# Mutating a minibinder against a DUF3263 domain-containing protein

The target is a DUF3263 domain-containing protein from Actinomycetota.

Target sequence: MELSKHDLAILELERSLWTEAGSKEAAIVSQLGLTVTRYYELLNVLIDRPDAERYDPMVVRRLRRIREQRRQSRQDILARASEELSQ

Starting binder sequence: SEEEEEDLENLTDEESEAYFERIEKRIDELIDKYSKGGGKAGLSEEEIEEFKKLIKKFDRWADKHGPFYKAQKVIEQKLAEFIREGAKNQ

Here is the predicted structure of the unmutated complex.
Amino acid sequence: MELSKHDLAILELERSLWTEAGSKEAAIVSQLGLTVTRYYELLNVLIDRPDAERYDPMVVRRLRRIREQRRQSRQDILARASEELSQ
Amino acid sequence: SEEEEEDLENLTDEESEAYFERIEKRIDELIDKYSKGGGKAGLSEEEIEEFKKLIKKFDRWADKHGPFYKAQKVIEQKLAEFIREGAKNQ
Repeated sequence: MELSKHDLAILELERSLWTEAGSKEAAIVSQLGLTVTRYYELLNVLIDRPDAERYDPMVVRRLRRIREQRRQSRQDILARASEELSQ
Repeated sequence: SEEEEEDLENLTDEESEAYFERIEKRIDELIDKYSKGGGKAGLSEEEIEEFKKLIKKFDRWADKHGPFYKAQKVIEQKLAEFIREGAKNQ
């Protein structure tokens, strides 16, 4: 396992249940010292790593599935907006 | 504006956030002009092409940060409202 301390902290934070608005973002900043933007950039790279999947396959595979679903939704919205501009 | 080459891999965190904010603000302005001008007539051909380019810039930025970042949803919601307004003008 070659995950850094930050990589592990990111995966642990993703395991946590966040029910209050803003509480996850506050934890990212206070516990990891990362901007929210940087955190999600790192998470996106991290969940594609084989060592991250070996460490926590349930979380990593769930996040990959959510990412794909949301990419498809985004592509639909962007295509429809571009269509509106082209008419 | 400052970076026409769109090299997202080399942006600092602050530059990346500023890039996103610039895209969001400009999309808001173009949507507002669209609404006030009664649809596409409120936008020049140059502004229409700019809007399409901003959509592509947003897509690249969003793909880099993954679909987990809730700020991406703000732009997606604005675009959904834009699409609905366009349907009213058809």

Every structure and every effect on binding described here is a computational prediction, not a measurement.

## Lys40Leu + Ile55Leu

The binder's Lys40, in a loop, touches target Leu85 and Gln87 and hydrogen-bonds to the Gln87 backbone. Its Ile55, in helix 3, rests against target Leu78 and Ala81. The double mutant is predicted to be a better binder than the starting design.

Both leucines keep these neighbors, although the hydrogen bond is lost. They may suit this largely nonpolar stretch of target helix better, but neither can be credited alone. Both are carried forward in the running best.

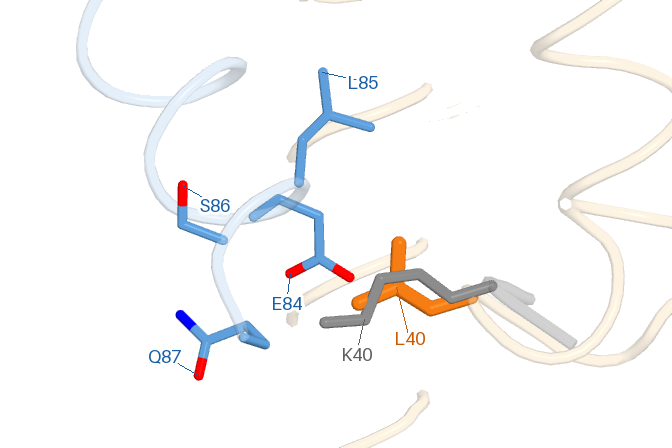
Lys40Leu is shown with the old side chain in gray, the new one in orange, and target Glu84, Leu85, Ser86 and Gln87 in blue. Dashes in these pictures mark polar contacts in a single prediction; some don't hold up in repeat predictions, and the text doesn't count them.

## Leu40Met

The binder's new Leu40 contacts target Leu85 and Gln87. With Leu40Met, the binder is predicted to hold the target about as tightly.

Methionine keeps Leu85 and lets go of Gln87, suggesting that the latter contact adds little. Leucine stays.

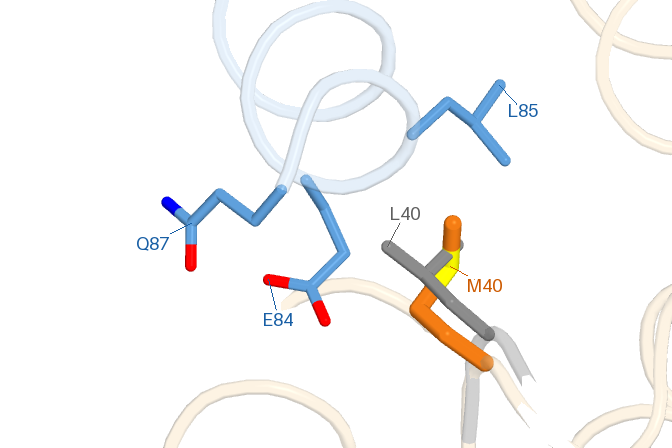
Leu40Met is shown with target Glu84, Leu85 and Gln87.

## Phe51Val

Phe51, in binder helix 3, lies against target Leu85. Judged against the running best, Phe51Val confers diminished predicted binding.

Valine still reaches Leu85, but binder Tyr34 loses its packing against target Glu84, and binder Leu55 loses target Ala81. The large ring probably supports the surrounding side chains in a way that valine cannot. Phenylalanine is retained.

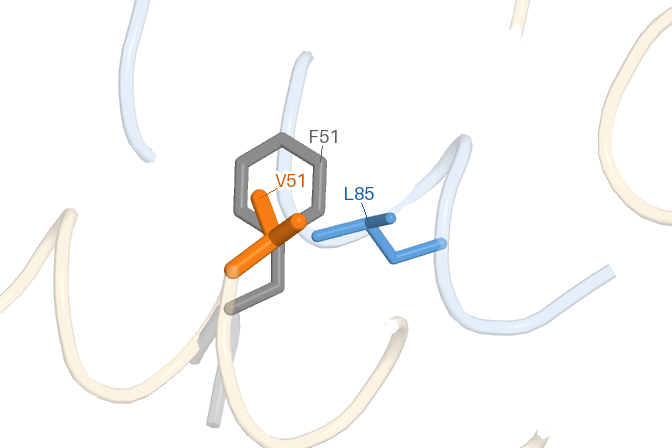
Phe51Val is shown with target Leu85.

## Leu55Arg

Binder Leu55 sits against target Leu78 and Ala81. Given Leu55Arg, binding is expected to be greatly diminished.

Arginine keeps only Leu78. Binder Tyr34 also loses its packing against target Glu84, and binder Lys52 its hydrogen bond to target Ser86. A long, charged side chain is costly to bury, and it probably disrupts this nonpolar patch. Leucine stays.

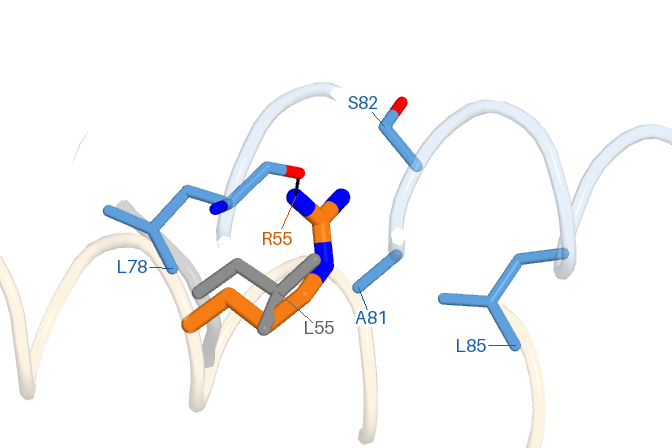
Leu55Arg is shown with target Leu78, Ala81, Ser82 and Leu85.

## Lys73Glu + Phe82Leu

In binder helix 4, Lys73 touches the like-charged target Arg70, while Phe82 covers target Ala81, Glu84 and Leu85. This mutant is predicted to be about as good a binder as the running best.

Glu73 touches Arg70 without forming a salt bridge, and Leu82 retains only Glu84. Relief of charge repulsion might offset the lost nonpolar contact, or both changes might matter little. Neither is carried forward.

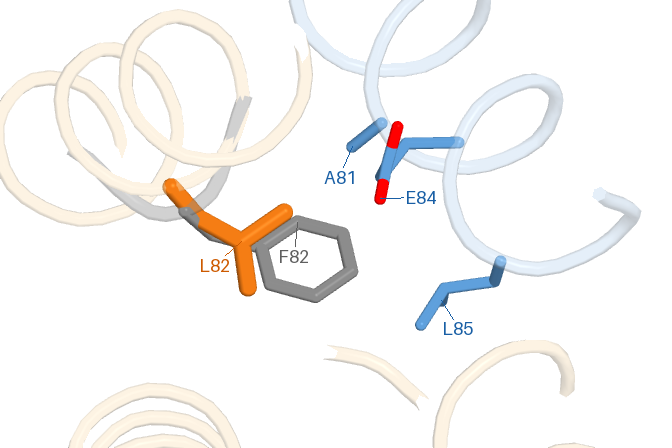
Phe82Leu is shown with target Ala81, Glu84 and Leu85.

## Ile83Trp

Ile83, in binder helix 4, nestles among target Ile77, Arg80 and Ala81. With Ile83Trp, the modelled binder appears to bind less tightly.

Tryptophan touches only Arg80. Farther away, binder Gln72 gains a hydrogen bond to target Arg74, and binder Lys64 loses its backbone hydrogen bond to target Asn44. The indole is probably too bulky for the nonpolar site that isoleucine fills, and isoleucine is kept.

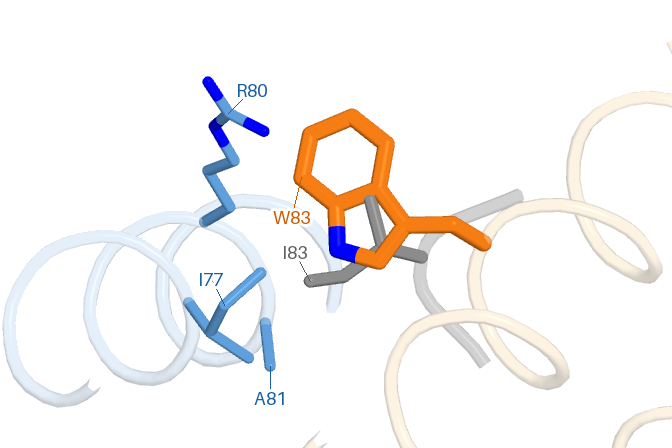
Ile83Trp is shown with target Ile77, Arg80 and Ala81.

## Phe58His

Phe58, in binder helix 3, leans on target Arg74 and Leu78. Compared with the running best, Phe58His confers essentially no change in predicted binding.

Histidine only grazes those residues. Binder Phe68 also loses target Arg67, and binder Glu76 loses target Ile77. Close packing from position 58 therefore seems dispensable, but the running best keeps phenylalanine.

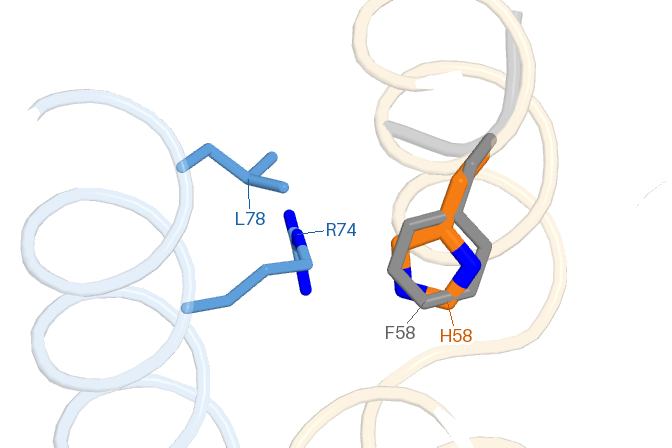
Phe58His is shown with target Arg74 and Leu78.

## Tyr69Pro

Tyr69, at the start of binder helix 4, contacts target Val36 and Tyr40 and hydrogen-bonds to target Thr37. Given Tyr69Pro, binding is expected to improve.

Proline touches only Tyr40, so the contacts do not explain the gain. Proline is often well suited to the first turn of a helix, and its ring may steady the backbone where the preceding loop ends. Pro69 joins the running best.

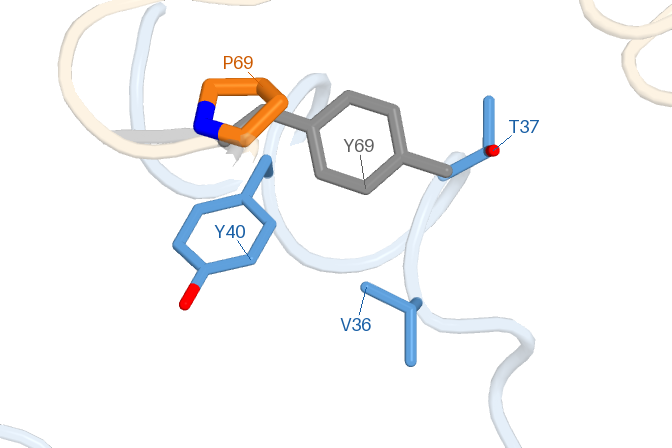
Tyr69Pro is shown with target Val36, Thr37 and Tyr40.

## Gly66Glu

Gly66, in the binder loop between helices 3 and 4, makes only faint contact with target Asn44. The Gly66Glu mutant is predicted to be a worse binder than the running best.

Glutamate reaches target Arg67 and forms a salt bridge with target Arg74, and nearby binder residues gain contacts too. However, binder Phe58 loses target Arg74 and Leu78, and binder Lys52 loses its hydrogen bond to target Ser86. The loop may need a backbone shape that glycine adopts easily, so that replacing it shifts helix 3. Glycine stays.

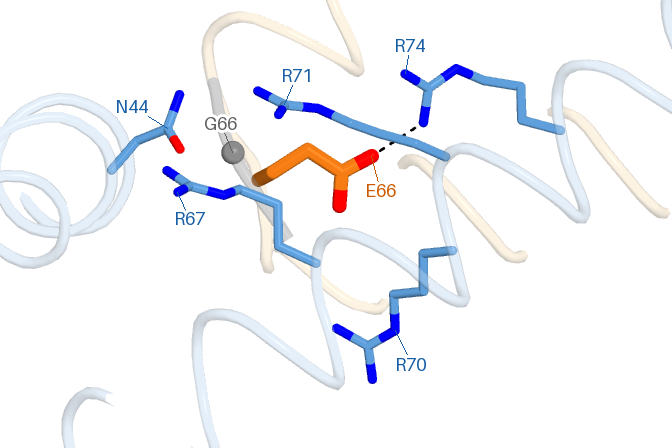
Gly66Glu is shown with target Asn44, Arg67, Arg70, Arg71 and Arg74.

## Gln72Glu

Gln72, in binder helix 4, just brushes target Arg74. With Gln72Glu, the binder is computed to bind about as tightly.

Glutamate forms salt bridges with target Arg70 and Arg74. Meanwhile, binder Pro67 loses its backbone hydrogen bond to Arg70, and binder Phe68 loses target Leu43 and Leu63. Gains and losses may cancel, or the salt bridges may barely repay the cost of taking the charges out of water. The mutation is set aside.

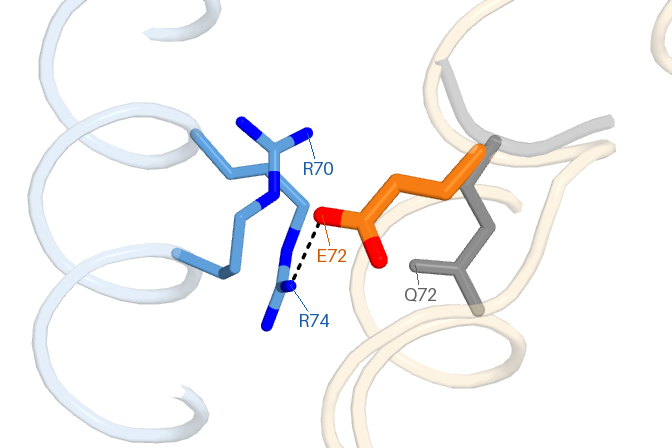
Gln72Glu is shown with target Arg70 and Arg74.

## Leu55Arg with Pro69 present

Binder Leu55 still contacts target Leu78 and Ala81. Judged against the running best, Leu55Arg confers sharply diminished predicted binding.

Arginine now touches target Leu78 and Ser82, and binder Phe58 loses Leu78. As before, the Ala81 contact and the hydrogen bond from binder Lys52 to target Ser86 disappear. This strengthens the inference that the site needs a compact nonpolar side chain, and leucine remains.

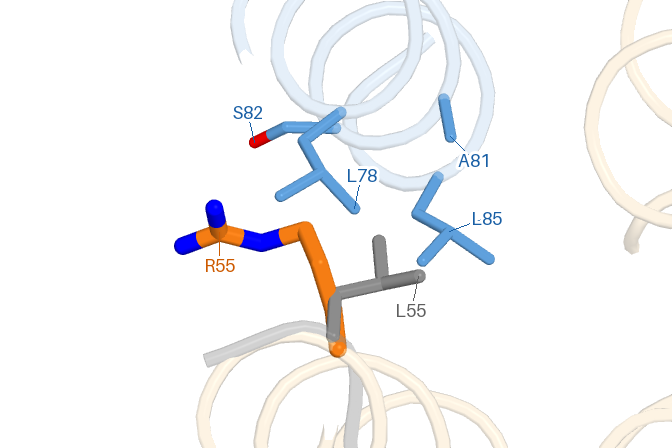
Leu55Arg is shown beside target Leu78, Ala81, Ser82 and Leu85.

## Glu76Trp

Glu76, in binder helix 4, lies against target Ile77. Given Glu76Trp, weaker binding is expected.

Tryptophan contacts target Arg74 instead, an exchange that does not by itself explain the decline. A negative charge may suit this arginine-rich face better than a bulky ring does. Glutamate is retained.

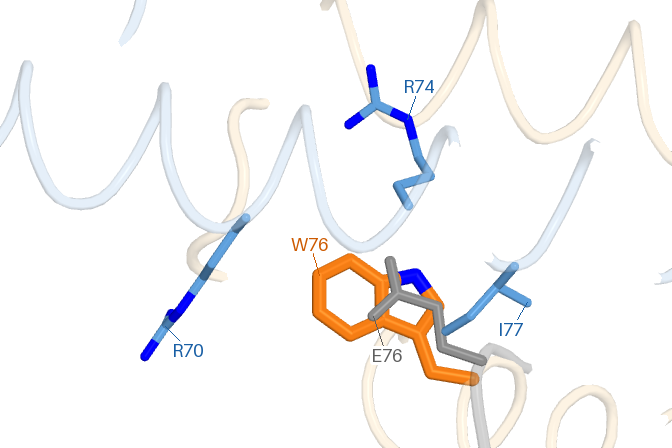
Glu76Trp is shown with target Arg70, Arg74 and Ile77.

## Pro67Leu

The binder's loop residue Pro67 touches target Arg67, and its backbone hydrogen-bonds to target Arg70. The Pro67Leu mutant is predicted to be a better binder than the running best.

Leucine keeps those interactions and adds target Tyr40, Leu43, Leu63 and Ile66. Binder Phe68 gives up Leu43 and Leu63 and picks up target Val36 and Thr37. The likely benefit is that leucine fills the hydrophobic patch while phenylalanine covers the surface beside it. Leu67 is carried forward.

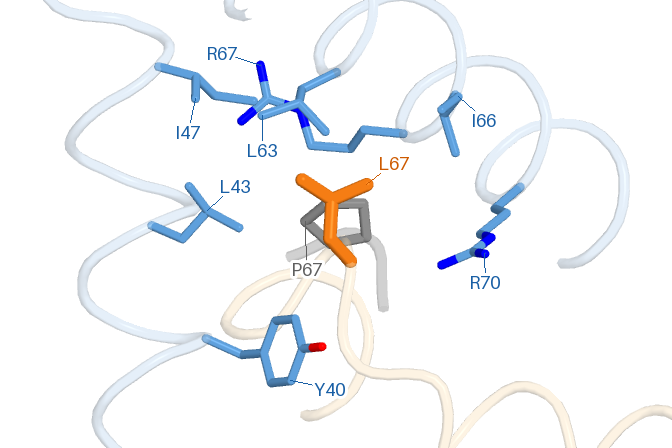
Pro67Leu is shown with target Tyr40, Leu43, Ile47, Leu63, Ile66, Arg67 and Arg70.

## Asp59Gly + Leu67Asp

Asp59, in binder helix 3, forms a salt bridge with target Arg74, hydrogen-bonds to target Gln75 and touches target Leu78. Binder Leu67 occupies the hydrophobic patch around target Leu43 and Leu63. With both mutations, the binder is predicted to bind less tightly.

Gly59 scarcely reaches the target, and Asp67 contacts only target Arg70, without the backbone hydrogen bond. Lost polar interactions, a helix loosened by glycine and the withdrawal from the patch could each contribute, but their effects cannot be separated. Neither mutation is kept.

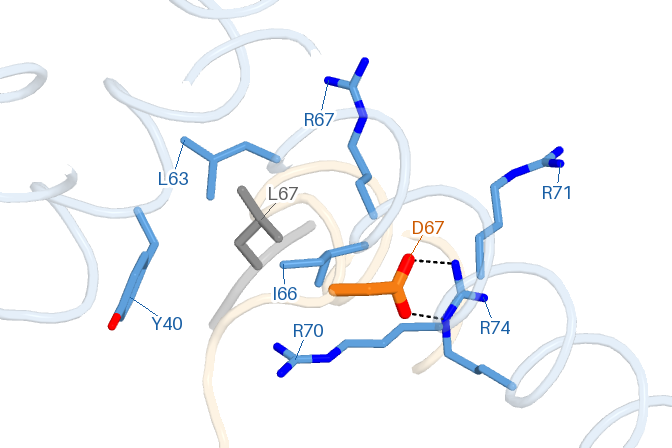
Leu67Asp is shown with target Tyr40, Leu63, Ile66, Arg67, Arg70, Arg71 and Arg74.

## Leu40Met with Leu67 and Pro69 present

Binder Leu40 still lies against target Leu85 and Gln87. Relative to the running best, Leu40Met confers no appreciable change in computed binding.

Methionine again keeps only Leu85, which suggests that either nonpolar side chain serves here. Leucine stays.

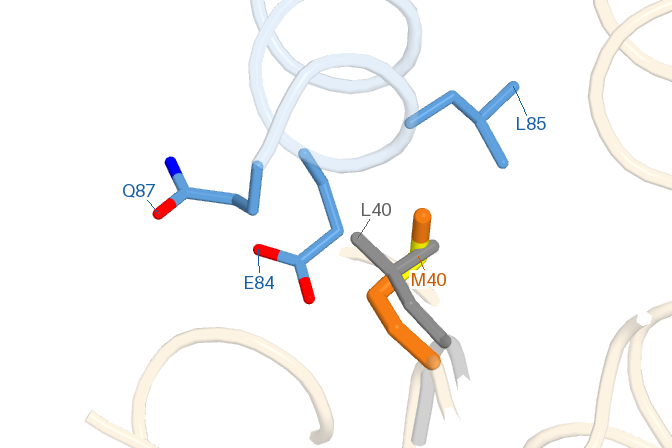
Leu40Met is shown beside target Glu84, Leu85 and Gln87.

## Gln72Glu with Leu67 present

Binder Gln72 now makes glancing contact with target Arg70. Given Gln72Glu, binding is expected to be essentially unaltered.

Glutamate rests against Arg70, this time without salt bridges. The similar outcome with and without them suggests that this position contributes little. Glutamine is retained.

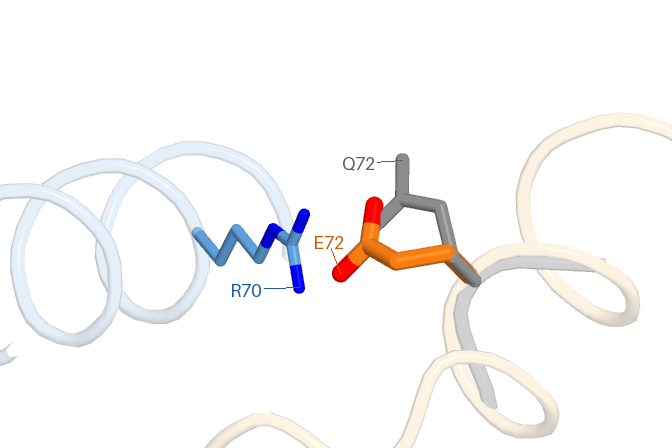
Gln72Glu is shown with target Arg70.

## Leu40Gly + Phe68Asp

In separate binder loops, Leu40 touches target Leu85 and Gln87, and Phe68 covers target Val36, Thr37 and Tyr40. The double mutant is predicted to be a worse binder than the running best.

Gly40 has no lasting contact with the target, and Asp68 keeps only Tyr40. The loss of nonpolar contact is a likely cause, though either mutation or both could be responsible. Neither is carried forward.

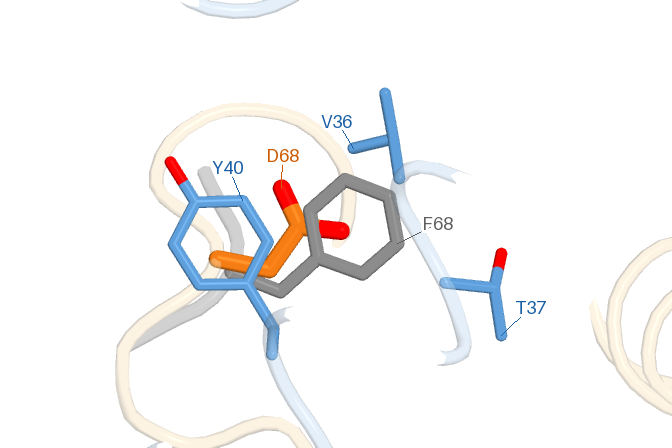
Phe68Asp is shown with target Val36, Thr37 and Tyr40.

## Lys40Leu + Ile55Leu + Pro67Leu + Tyr69Pro

The best design overall combines these four mutations and is predicted to bind far better than the starting design.

Final binder sequence: SEEEEEDLENLTDEESEAYFERIEKRIDELIDKYSKGGGLAGLSEEEIEEFKKLLKKFDRWADKHGLFPKAQKVIEQKLAEFIREGAKNQ

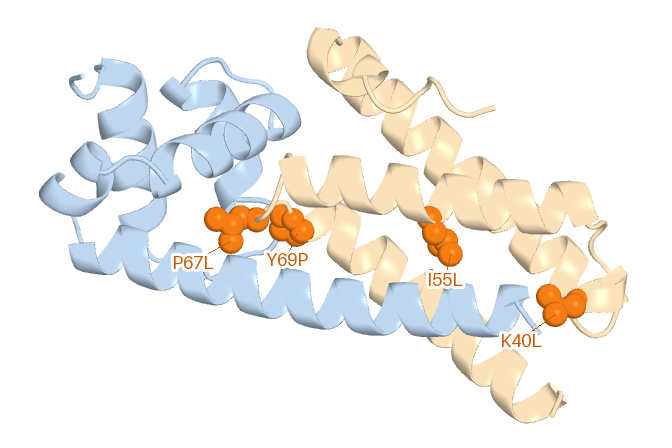
The final complex is shown with the target in pale blue, the binder in pale orange, and the side chains that differ from the start as orange spheres.

## What this target wants from a binder

The predictions favor well-fitted nonpolar side chains on two target surfaces. The first is the patch formed by target Tyr40, Leu43, Leu63 and Ile66, which suits leucine at binder position 67, with binder Phe68 alongside on target Val36 and Thr37. Around them, the binder does better with Gly66 and Pro69, perhaps because they set the shape of the loop.

The second is the target helix bearing Ile77, Leu78, Ala81 and Leu85. Here the favored binder has leucine at 55, a large ring at 51, isoleucine at 83, and leucine or methionine at 40. Between the two surfaces, binder Asp59 and Asp63 keep salt bridges with target Arg74, although neither is tested alone. Binder positions 58 and 72 tolerate histidine and glutamate, respectively.

The predictions argue most strongly against arginine at binder position 55. They also disfavor valine at 51, tryptophan at 76 or 83, glutamate at 66, and the paired mutations that put aspartate at 67 or 68 and glycine at another contact. Although the target is rich in arginine, added salt bridges bring no predicted gain in these mutants, and the improvements appear to come from nonpolar fit and backbone shape.